# Minibinder design against a Chitinophaga DUF3108 domain-containing protein

Target sequence: MKQFLTTFLVIGMLFPAMTGFGRQQTDGLYLSLSDYLGHHLYGSGSIKLHTRKAYLSVQSDAATQHVSRDSVFAVALTAGKTFRLIGHDYYEILNRNAQLLLYKRKVMSSGKAFPADTFRYYFSAGDGPVHELTSWNLKQAFPERASWADKLDTNFHQESDLIAYDSYHHMYKLEWLLQ

Starting binder, 94 residues: SEEDIDEDDILSLFNKAEESSSSEEEEDEDSSGSSGSALREVKDALLDYVDSKAPGDPAFKADARKHIKSSEGNSDDLFQIFLYILDKIASLQQ

Co-folded model of the target and the binder:
Amino acid sequence: MKQFLTTFLVIGMLFPAMTGFGRQQTDGLYLSLSDYLGHHLYGSGSIKLHTRKAYLSVQSDAATQHVSRDSVFAVALTAGKTFRLIGHDYYEILNRNAQLLLYKRKVMSSGKAFPADTFRYYFSAGDGPVHELTSWNLKQAFPERASWADKLDTNFHQESDLIAYDSYHHMYKLEWLLQ
Amino acid sequence: SEEDIDEDDILSLFNKAEESSSSEEEEDEDSSGSSGSALREVKDALLDYVDSKAPGDPAFKADARKHIKSSEGNSDDLFQIFLYILDKIASLQQ
Repeated sequence: MKQFLTTFLVIGMLFPAMTGFGRQQTDGLYLSLSDYLGHHLYGSGSIKLHTRKAYLSVQSDAATQHVSRDSVFAVALTAGKTFRLIGHDYYEILNRNAQLLLYKRKVMSSGKAFPADTFRYYFSAGDGPVHELTSWNLKQAFPERASWADKLDTNFHQESDLIAYDSYHHMYKLEWLLQ
Repeated sequence: SEEDIDEDDILSLFNKAEESSSSEEEEDEDSSGSSGSALREVKDALLDYVDSKAPGDPAFKADARKHIKSSEGNSDDLFQIFLYILDKIASLQQ
């Protein structure tokens, strides 16, 4: 059996690998913020979410392992999506930043029509609790930053602007301002 | 019932759909394409999952069905709906 696959340009898998730039293992658990920031996945195979259990399962070479939901910072799922896990809640992580993480969740209104792709946004200070992304919550999360409240008021004129992406710096505007 | 569909089965279907979704919702094949078929399989599995986990909640099922159908555009939107359903199902059991 040859290394077609080693050649990788791998044929069927060709192919996206070139666009994926060294994509290795994509699914697994991040047991800490530090592991998330360093791309250090726990597990070597598929994840079972076990929606009603206090644990997830992850495949390893040797066996299926049960990992307490309280021991997991985030879950990485196929296609590069990573979700902060808090109990049974999943928040899609939008960035990799040691001081500020940004999240989104789709808005689901009971029986009401909302515009497609309507999202609520959230943040955490590092691995702290997840809060709704509001100017008030941001001010409370970084109280030792003397100019932070003024920076927020000067740079954002409405709450929907808080998630703005700075294309020049290749990060969210909040991340750049928090530096 | 839950015996057939659980969340990891749905996640596997998403993985399949994402692998084919490079060809995504092209719909070129008239028969709604294989990627369209993969997403349809995901949608059907999500509906079965809701039925199995919340059989006595027709309002939730109707709401979930509405959101699932409105997402025919892409798998990213469906994945967000999947996470919403997981959250709702977990909260119903608590």

All structures and binding outcomes here are computed predictions, with no experiments behind them.

## 1. Phe79Gly/Phe82Ile/Tyr84Trp

Phe79Gly/Phe82Ile/Tyr84Trp worsened predicted affinity relative to the starting design. In the binder's fourth helix, Phe79 had rested against target Leu77, Lys81 and Phe83, Phe82 against target Leu49, and Tyr84 against target Met108. The variant could not be placed reliably on the target. Disturbing this aromatic surface was a plausible cause, but no single change could be blamed.

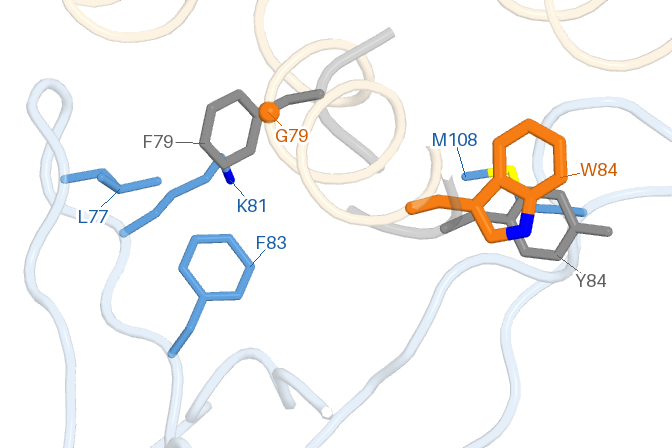
Phe79Gly and Tyr84Trp near target Leu77, Lys81, Phe83 and Met108, with old side chains gray, new ones orange and target residues blue. These views use one predicted model apiece and draw its polar contacts as dashes; only those that persist from model to model count as bonds in the text.

## 2. Glu7Arg

After Glu7Arg, predicted affinity was lower. Glu7, in the binder's first helix, had leaned on target Leu49 and hydrogen-bonded to the side chain and backbone of target Thr51. Arginine gave no dependable binding geometry, perhaps because it cannot accept hydrogen bonds as a carboxylate does.

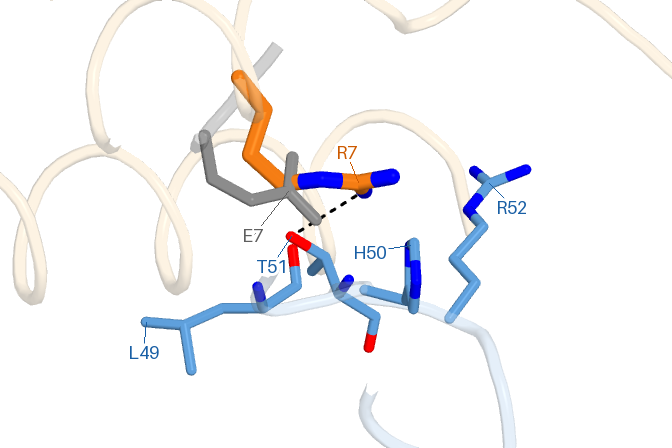
Glu7Arg beside target Leu49, His50, Thr51 and Arg52.

## 3. Lys66Arg/Gln80Ala/Gln94Arg

Lys66Arg/Gln80Ala/Gln94Arg probably made little difference to predicted binding, and was not kept. In the binder's third helix, Arg66 touched target Gly111 but lacked the lysine's hydrogen bond to its backbone. Ala80 still met target Lys106, while giving up the glutamine's hydrogen bonds to target Glu92 and Lys106 and its contact with target Phe119. At the binder's tail, Arg94 sat more firmly against target His88. The lost bonds may have mattered little, or the changes may have offset one another.

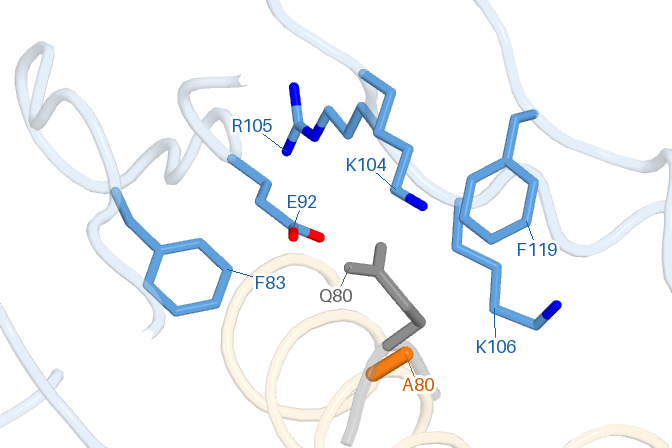
Gln80Ala among target Glu92, Lys106 and Phe119.

## 4. Phe79Asn

With Phe79Asn, the modelled complex seemed more loosely bound. No trustworthy placement emerged once the binder's ring was gone from target Leu77, Lys81 and Phe83. A small polar amide was presumably a poor cover for this largely hydrophobic patch.

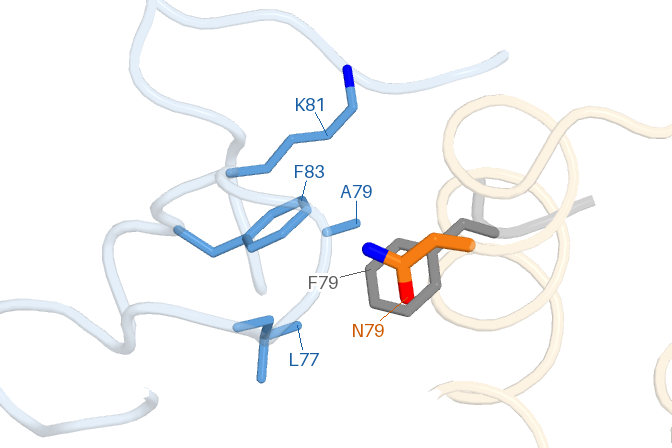
Phe79Asn facing target Leu77, Lys81 and Phe83.

## 5. Glu7Ser

It seemed that Glu7Ser left predicted affinity lower. As with arginine, the binder's position on the target became uncertain. Serine can form hydrogen bonds but is short and neutral, so the two variants together suggested that the target's Thr51 loop favored glutamate's combination of reach and negative charge.

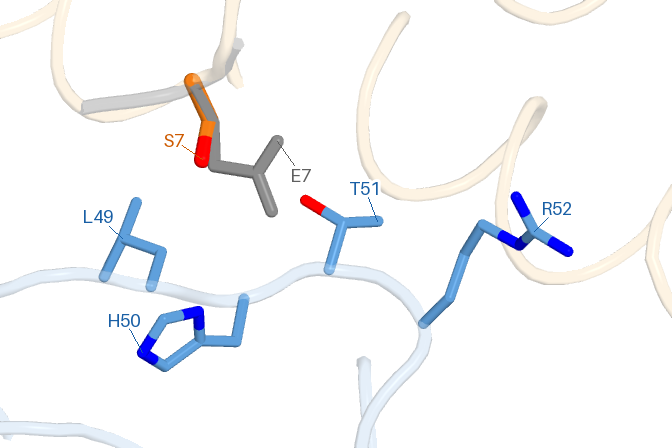
Glu7Ser near target Leu49, His50, Thr51 and Arg52, with the variant laid onto the earlier design's pose.

## 6. Asn15Lys

Asn15Lys greatly improved predicted affinity, and the variant became the best design so far. Asn15, in the binder's first helix, had lain against target Thr78. Lysine only grazed that residue and target Asp27, while binder Asp8 gained a hydrogen bond to the backbone of target Leu49. A positive charge near Asp27 may have helped seat the helix, although such light contacts did not fully explain so large a gain.

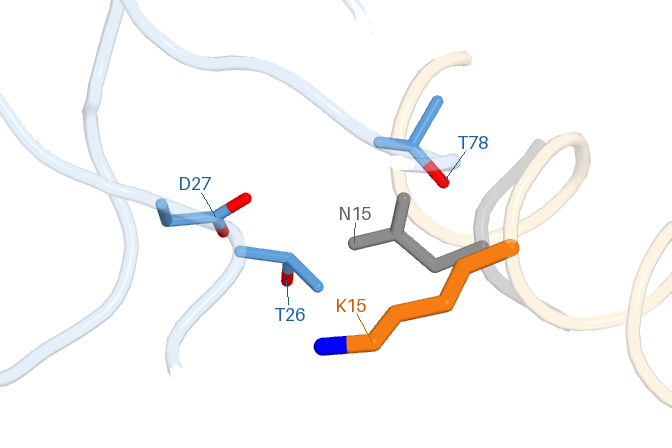
Asn15Lys near target Thr26, Asp27 and Thr78.

## 7. Lys66His

After Lys66His, predicted affinity was about the same, and lysine stayed. In the best design so far, binder Lys66 merely brushed target Ser110 and Gly111, and histidine brushed target Lys112 instead. The position appeared to contribute little at this edge of the interface.

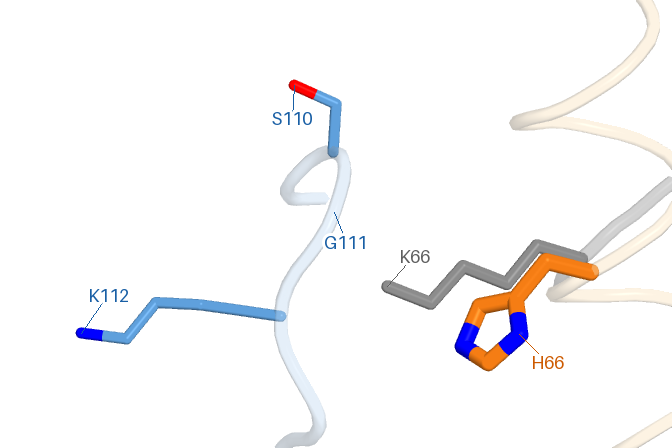
Lys66His beside target Ser110, Gly111 and Lys112.

## 8. Leu83Phe

Leu83Phe probably impaired binding, according to the prediction. Leu83, in the binder's fourth helix, had nestled against target Phe83 and Tyr90. The new ring kept those partners and also reached target Leu49 and Leu77. The added contacts did not account for the decline, though the bulkier side chain may have strained the fit.

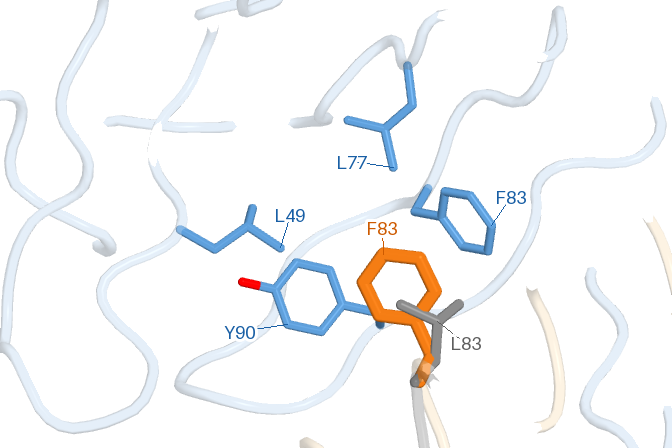
Leu83Phe among target Leu49, Leu77, Phe83 and Tyr90.

## 9. Ile81Asp

With Ile81Asp, the modelled complex seemed more loosely bound. Binder Ile81 had rested on target Met108. Aspartate kept that contact and formed a salt bridge with target Lys106, but binder Asp77 now lay near the like charge of target Asp117, and binder Lys53 lost a backbone hydrogen bond to target Arg52. The salt bridge probably did not repay the cost of putting a charge against methionine.

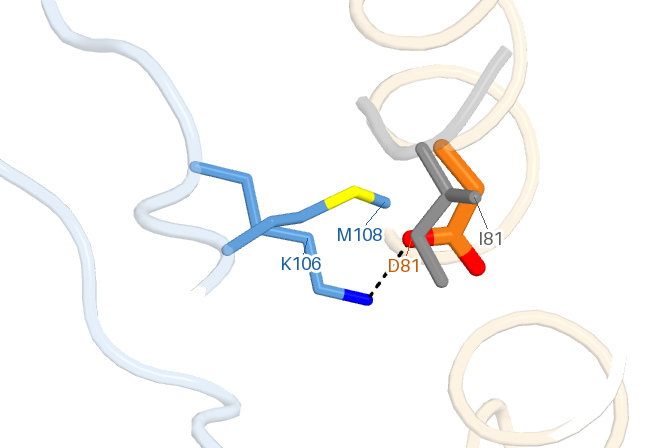
Ile81Asp beside target Lys106 and Met108.

## 10. Asp8Ser

It seemed that Asp8Ser left predicted affinity lower. Binder Asp8 had lain against target Lys48 and hydrogen-bonded to the backbone of target Leu49. Serine only skimmed target Ile47 and Lys48, and binder Glu7 lost its bond to the backbone of target His50. The neighboring acids appeared to hold this loop together.

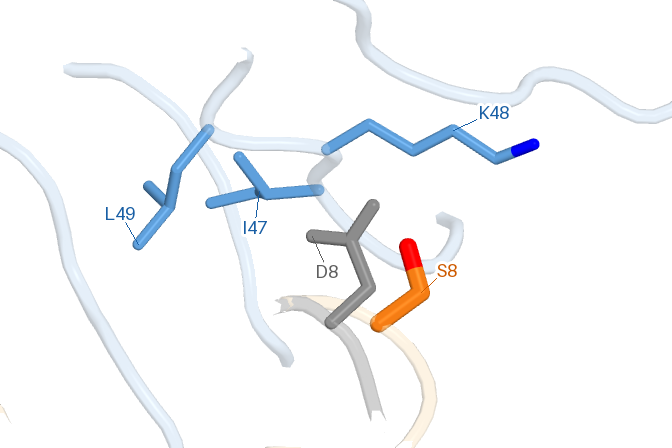
Asp8Ser near target Ile47, Lys48 and Leu49.

## 11. Asp87Ser

Asp87Ser improved predicted affinity and joined Asn15Lys in the best design so far. Asp87, in the binder's fourth helix, had formed a salt bridge with target Arg105 but sat close to target Asp89. Serine hydrogen-bonded to both, and to the backbone of target His88. Elsewhere, binder Glu7 gained contact with target His50 and binder Glu18 a hydrogen bond to target Thr78. A small neutral hydroxyl likely suited this mixed-charge site because it could both donate and accept bonds without repulsion.

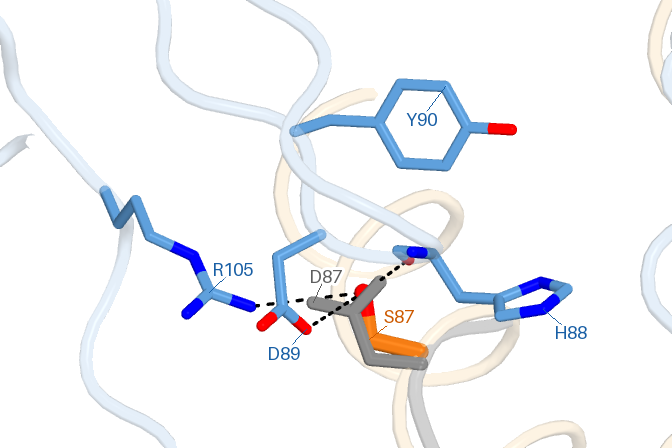
Asp87Ser among target His88, Asp89 and Arg105.

## 12. His67Asn/Ser70Ala/Ser91Arg

After His67Asn/Ser70Ala/Ser91Arg, predicted affinity was higher, and all three changes were carried forward. In the binder's third helix, Asn67 kept the histidine's contact with target Met108 and added hydrogen bonds to the backbone and side chain of target Ser109. Binder position 70 had no lasting target contact before or after. In the fourth helix, Arg91 formed a salt bridge with target Asp89, where serine had had no stable partner.

Binder Phe60 also came against target Met108, binder Leu83 reached target Leu77, and the backbone of binder Ile89 bonded to target Arg52. Asn67 and Arg91 were both plausible contributors, but neither was introduced alone.

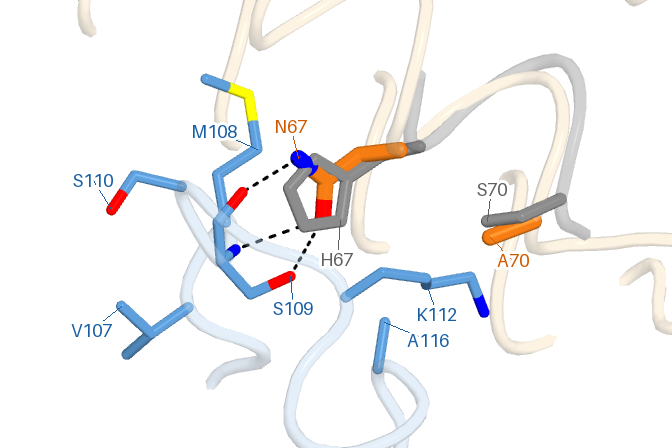
His67Asn and Ser70Ala near target Met108, Ser109 and Ser110.

## 13. Phe79Pro

Phe79Pro was predicted to impair binding. Binder Phe79 had covered target Leu77, Thr78 and Phe83, whereas proline met only target Lys81. The salt bridge from binder Asp76 to that lysine disappeared, as did the bond from binder Glu18 to target Thr78. As with asparagine, losing the ring was the likely cause, and proline may also have distorted the helix.

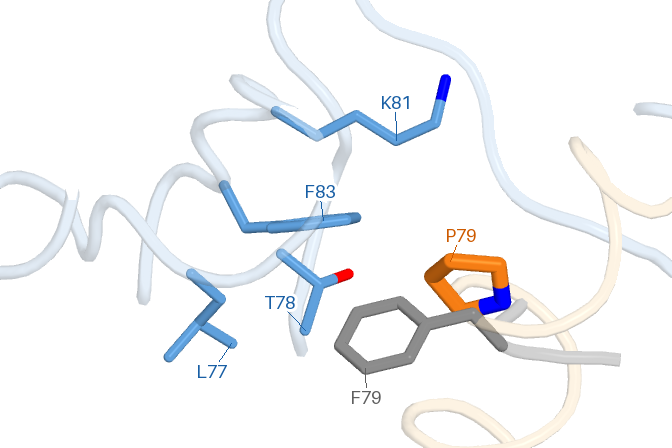
Phe79Pro facing target Leu77, Thr78, Lys81 and Phe83.

## 14. Ser87His

With Ser87His, the modelled complex seemed more loosely bound. Histidine kept the hydrogen bond to target Asp89 but lost those to target His88 and Arg105. Binder Phe60 and Leu83 also parted from target Met108 and Leu77, respectively. Together with the aspartate result, this suggested that the site favored a small side chain as well as a neutral one.

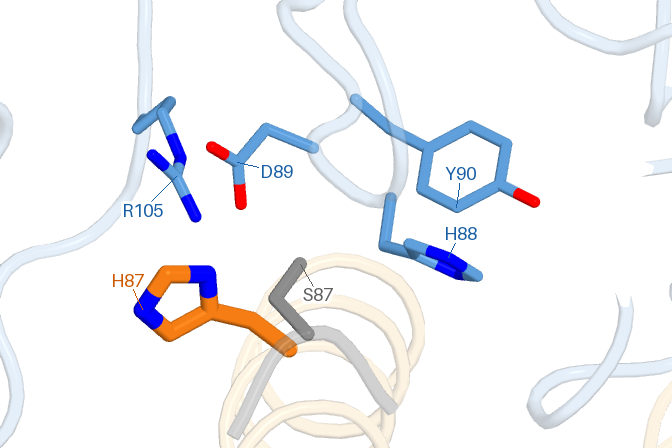
Ser87His among target His88, Asp89 and Arg105.

## 15. Leu83Lys

It seemed that Leu83Lys left predicted affinity far lower. Lysine still lay against target Phe83 and Tyr90 but missed target Leu77. Binder Phe82 lost contact with target Leu49, and binder Arg91 came near the like charge of target Arg105. Forcing a charge into this hydrophobic patch was probably costlier than the extra bulk of phenylalanine had been.

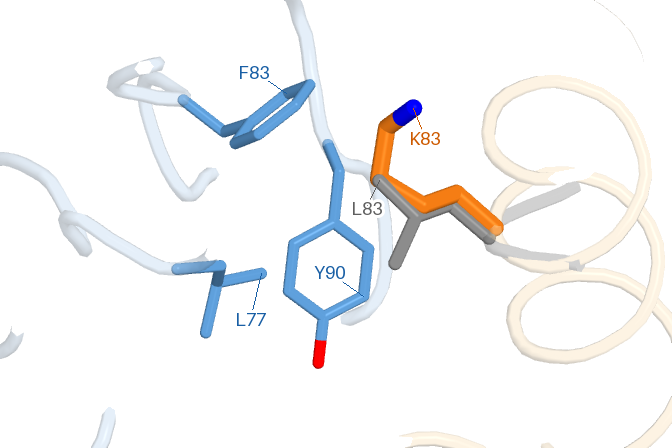
Leu83Lys against target Leu77, Phe83 and Tyr90.

## 16. Asp8Tyr/Glu18Ser/Asn67Leu

Asp8Tyr/Glu18Ser/Asn67Leu worsened predicted affinity. Binder Tyr8 lay against target Ser46 and Lys48 but lacked the aspartate's bond to the target Leu49 backbone. Binder Ser18 made no lasting contact, whereas glutamate had hydrogen-bonded to target Thr78 and the Ala79 backbone. Binder Leu67 stayed on target Met108 but could not bond to target Ser109. Each change removed hydrogen bonding, so the loss could not be assigned to any one.

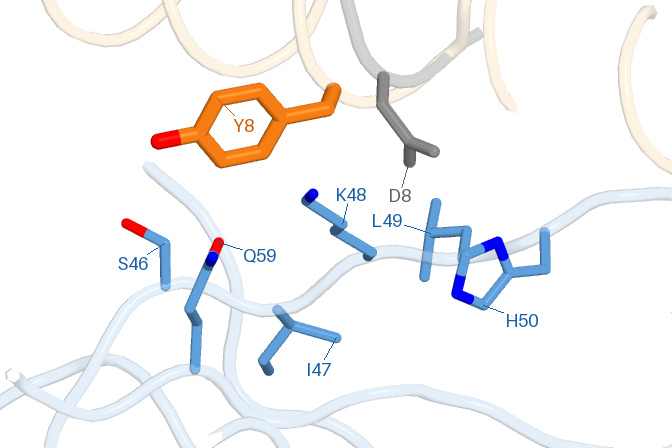
Asp8Tyr near target Ser46, Lys48 and Leu49.

## 17. Asp63Leu

After Asp63Leu, predicted affinity was about the same, and the change was not kept. Asp63, in the binder's third helix, had touched target Ser110, and leucine also reached target Met108. Binder Asp77 was no longer near target Asp117, but binder Arg91 approached target Arg105, so one unfavorable charge pairing may simply have replaced another.

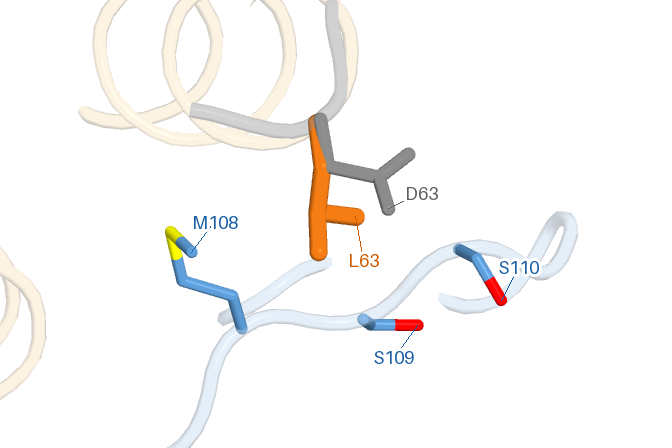
Asp63Leu beside target Met108, Ser109 and Ser110.

## The overall best design

The best design came from variant 12 and carried Asn15Lys/His67Asn/Ser70Ala/Asp87Ser/Ser91Arg. Its predicted binding was far better than that of the starting design, and its interface was modelled with confidence. In that model, binder Lys15 formed a salt bridge with target Asp27 and hydrogen-bonded to the backbone of target Leu77.

Final sequence: SEEDIDEDDILSLFKKAEESSSSEEEEDEDSSGSSGSALREVKDALLDYVDSKAPGDPAFKADARKNIKASEGNSDDLFQIFLYILSKIARLQQ

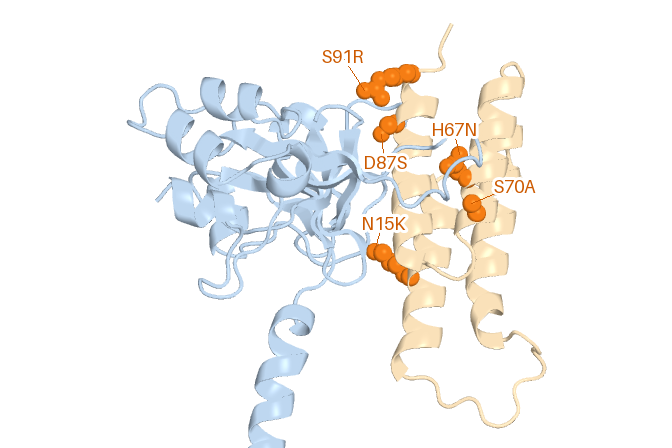
The whole final complex, with the target pale blue, the binder pale orange and side chains that differ from the start as orange spheres.

## What the predictions favor for this target

The predictions favored a hydrophobic center on the binder's fourth helix. Phe79 and Leu83 covered the patch formed by target Leu77, Phe83 and Tyr90, with the ring preferred at 79 and the medium aliphatic chain at 83. Binder Ile81 was preferred to an acid near target Lys106 and Met108. Binder Phe82 and Tyr84 contacted target Leu49 and Met108, but were never changed alone.

Around that center, the models favored well-matched polar groups: binder Glu7 and Asp8 along the target loop from Lys48 to Thr51, binder Lys15 near target Asp27, and a small neutral serine at binder position 87 between target Asp89 and Arg105. Binder Glu18, Asn67 and Arg91 engaged target Thr78, Ser109 and Asp89, respectively, though their support came only from combined changes. Binder positions 63 and 66 tolerated the replacements tried.

The predictions argued against removing the binder's ring at 79, adding bulk at 83 or 87, placing charges at 81 or 83, and replacing the acids at 7 and 8. An extra contact or salt bridge was not enough by itself to improve predicted binding when the side chain suited its surroundings poorly.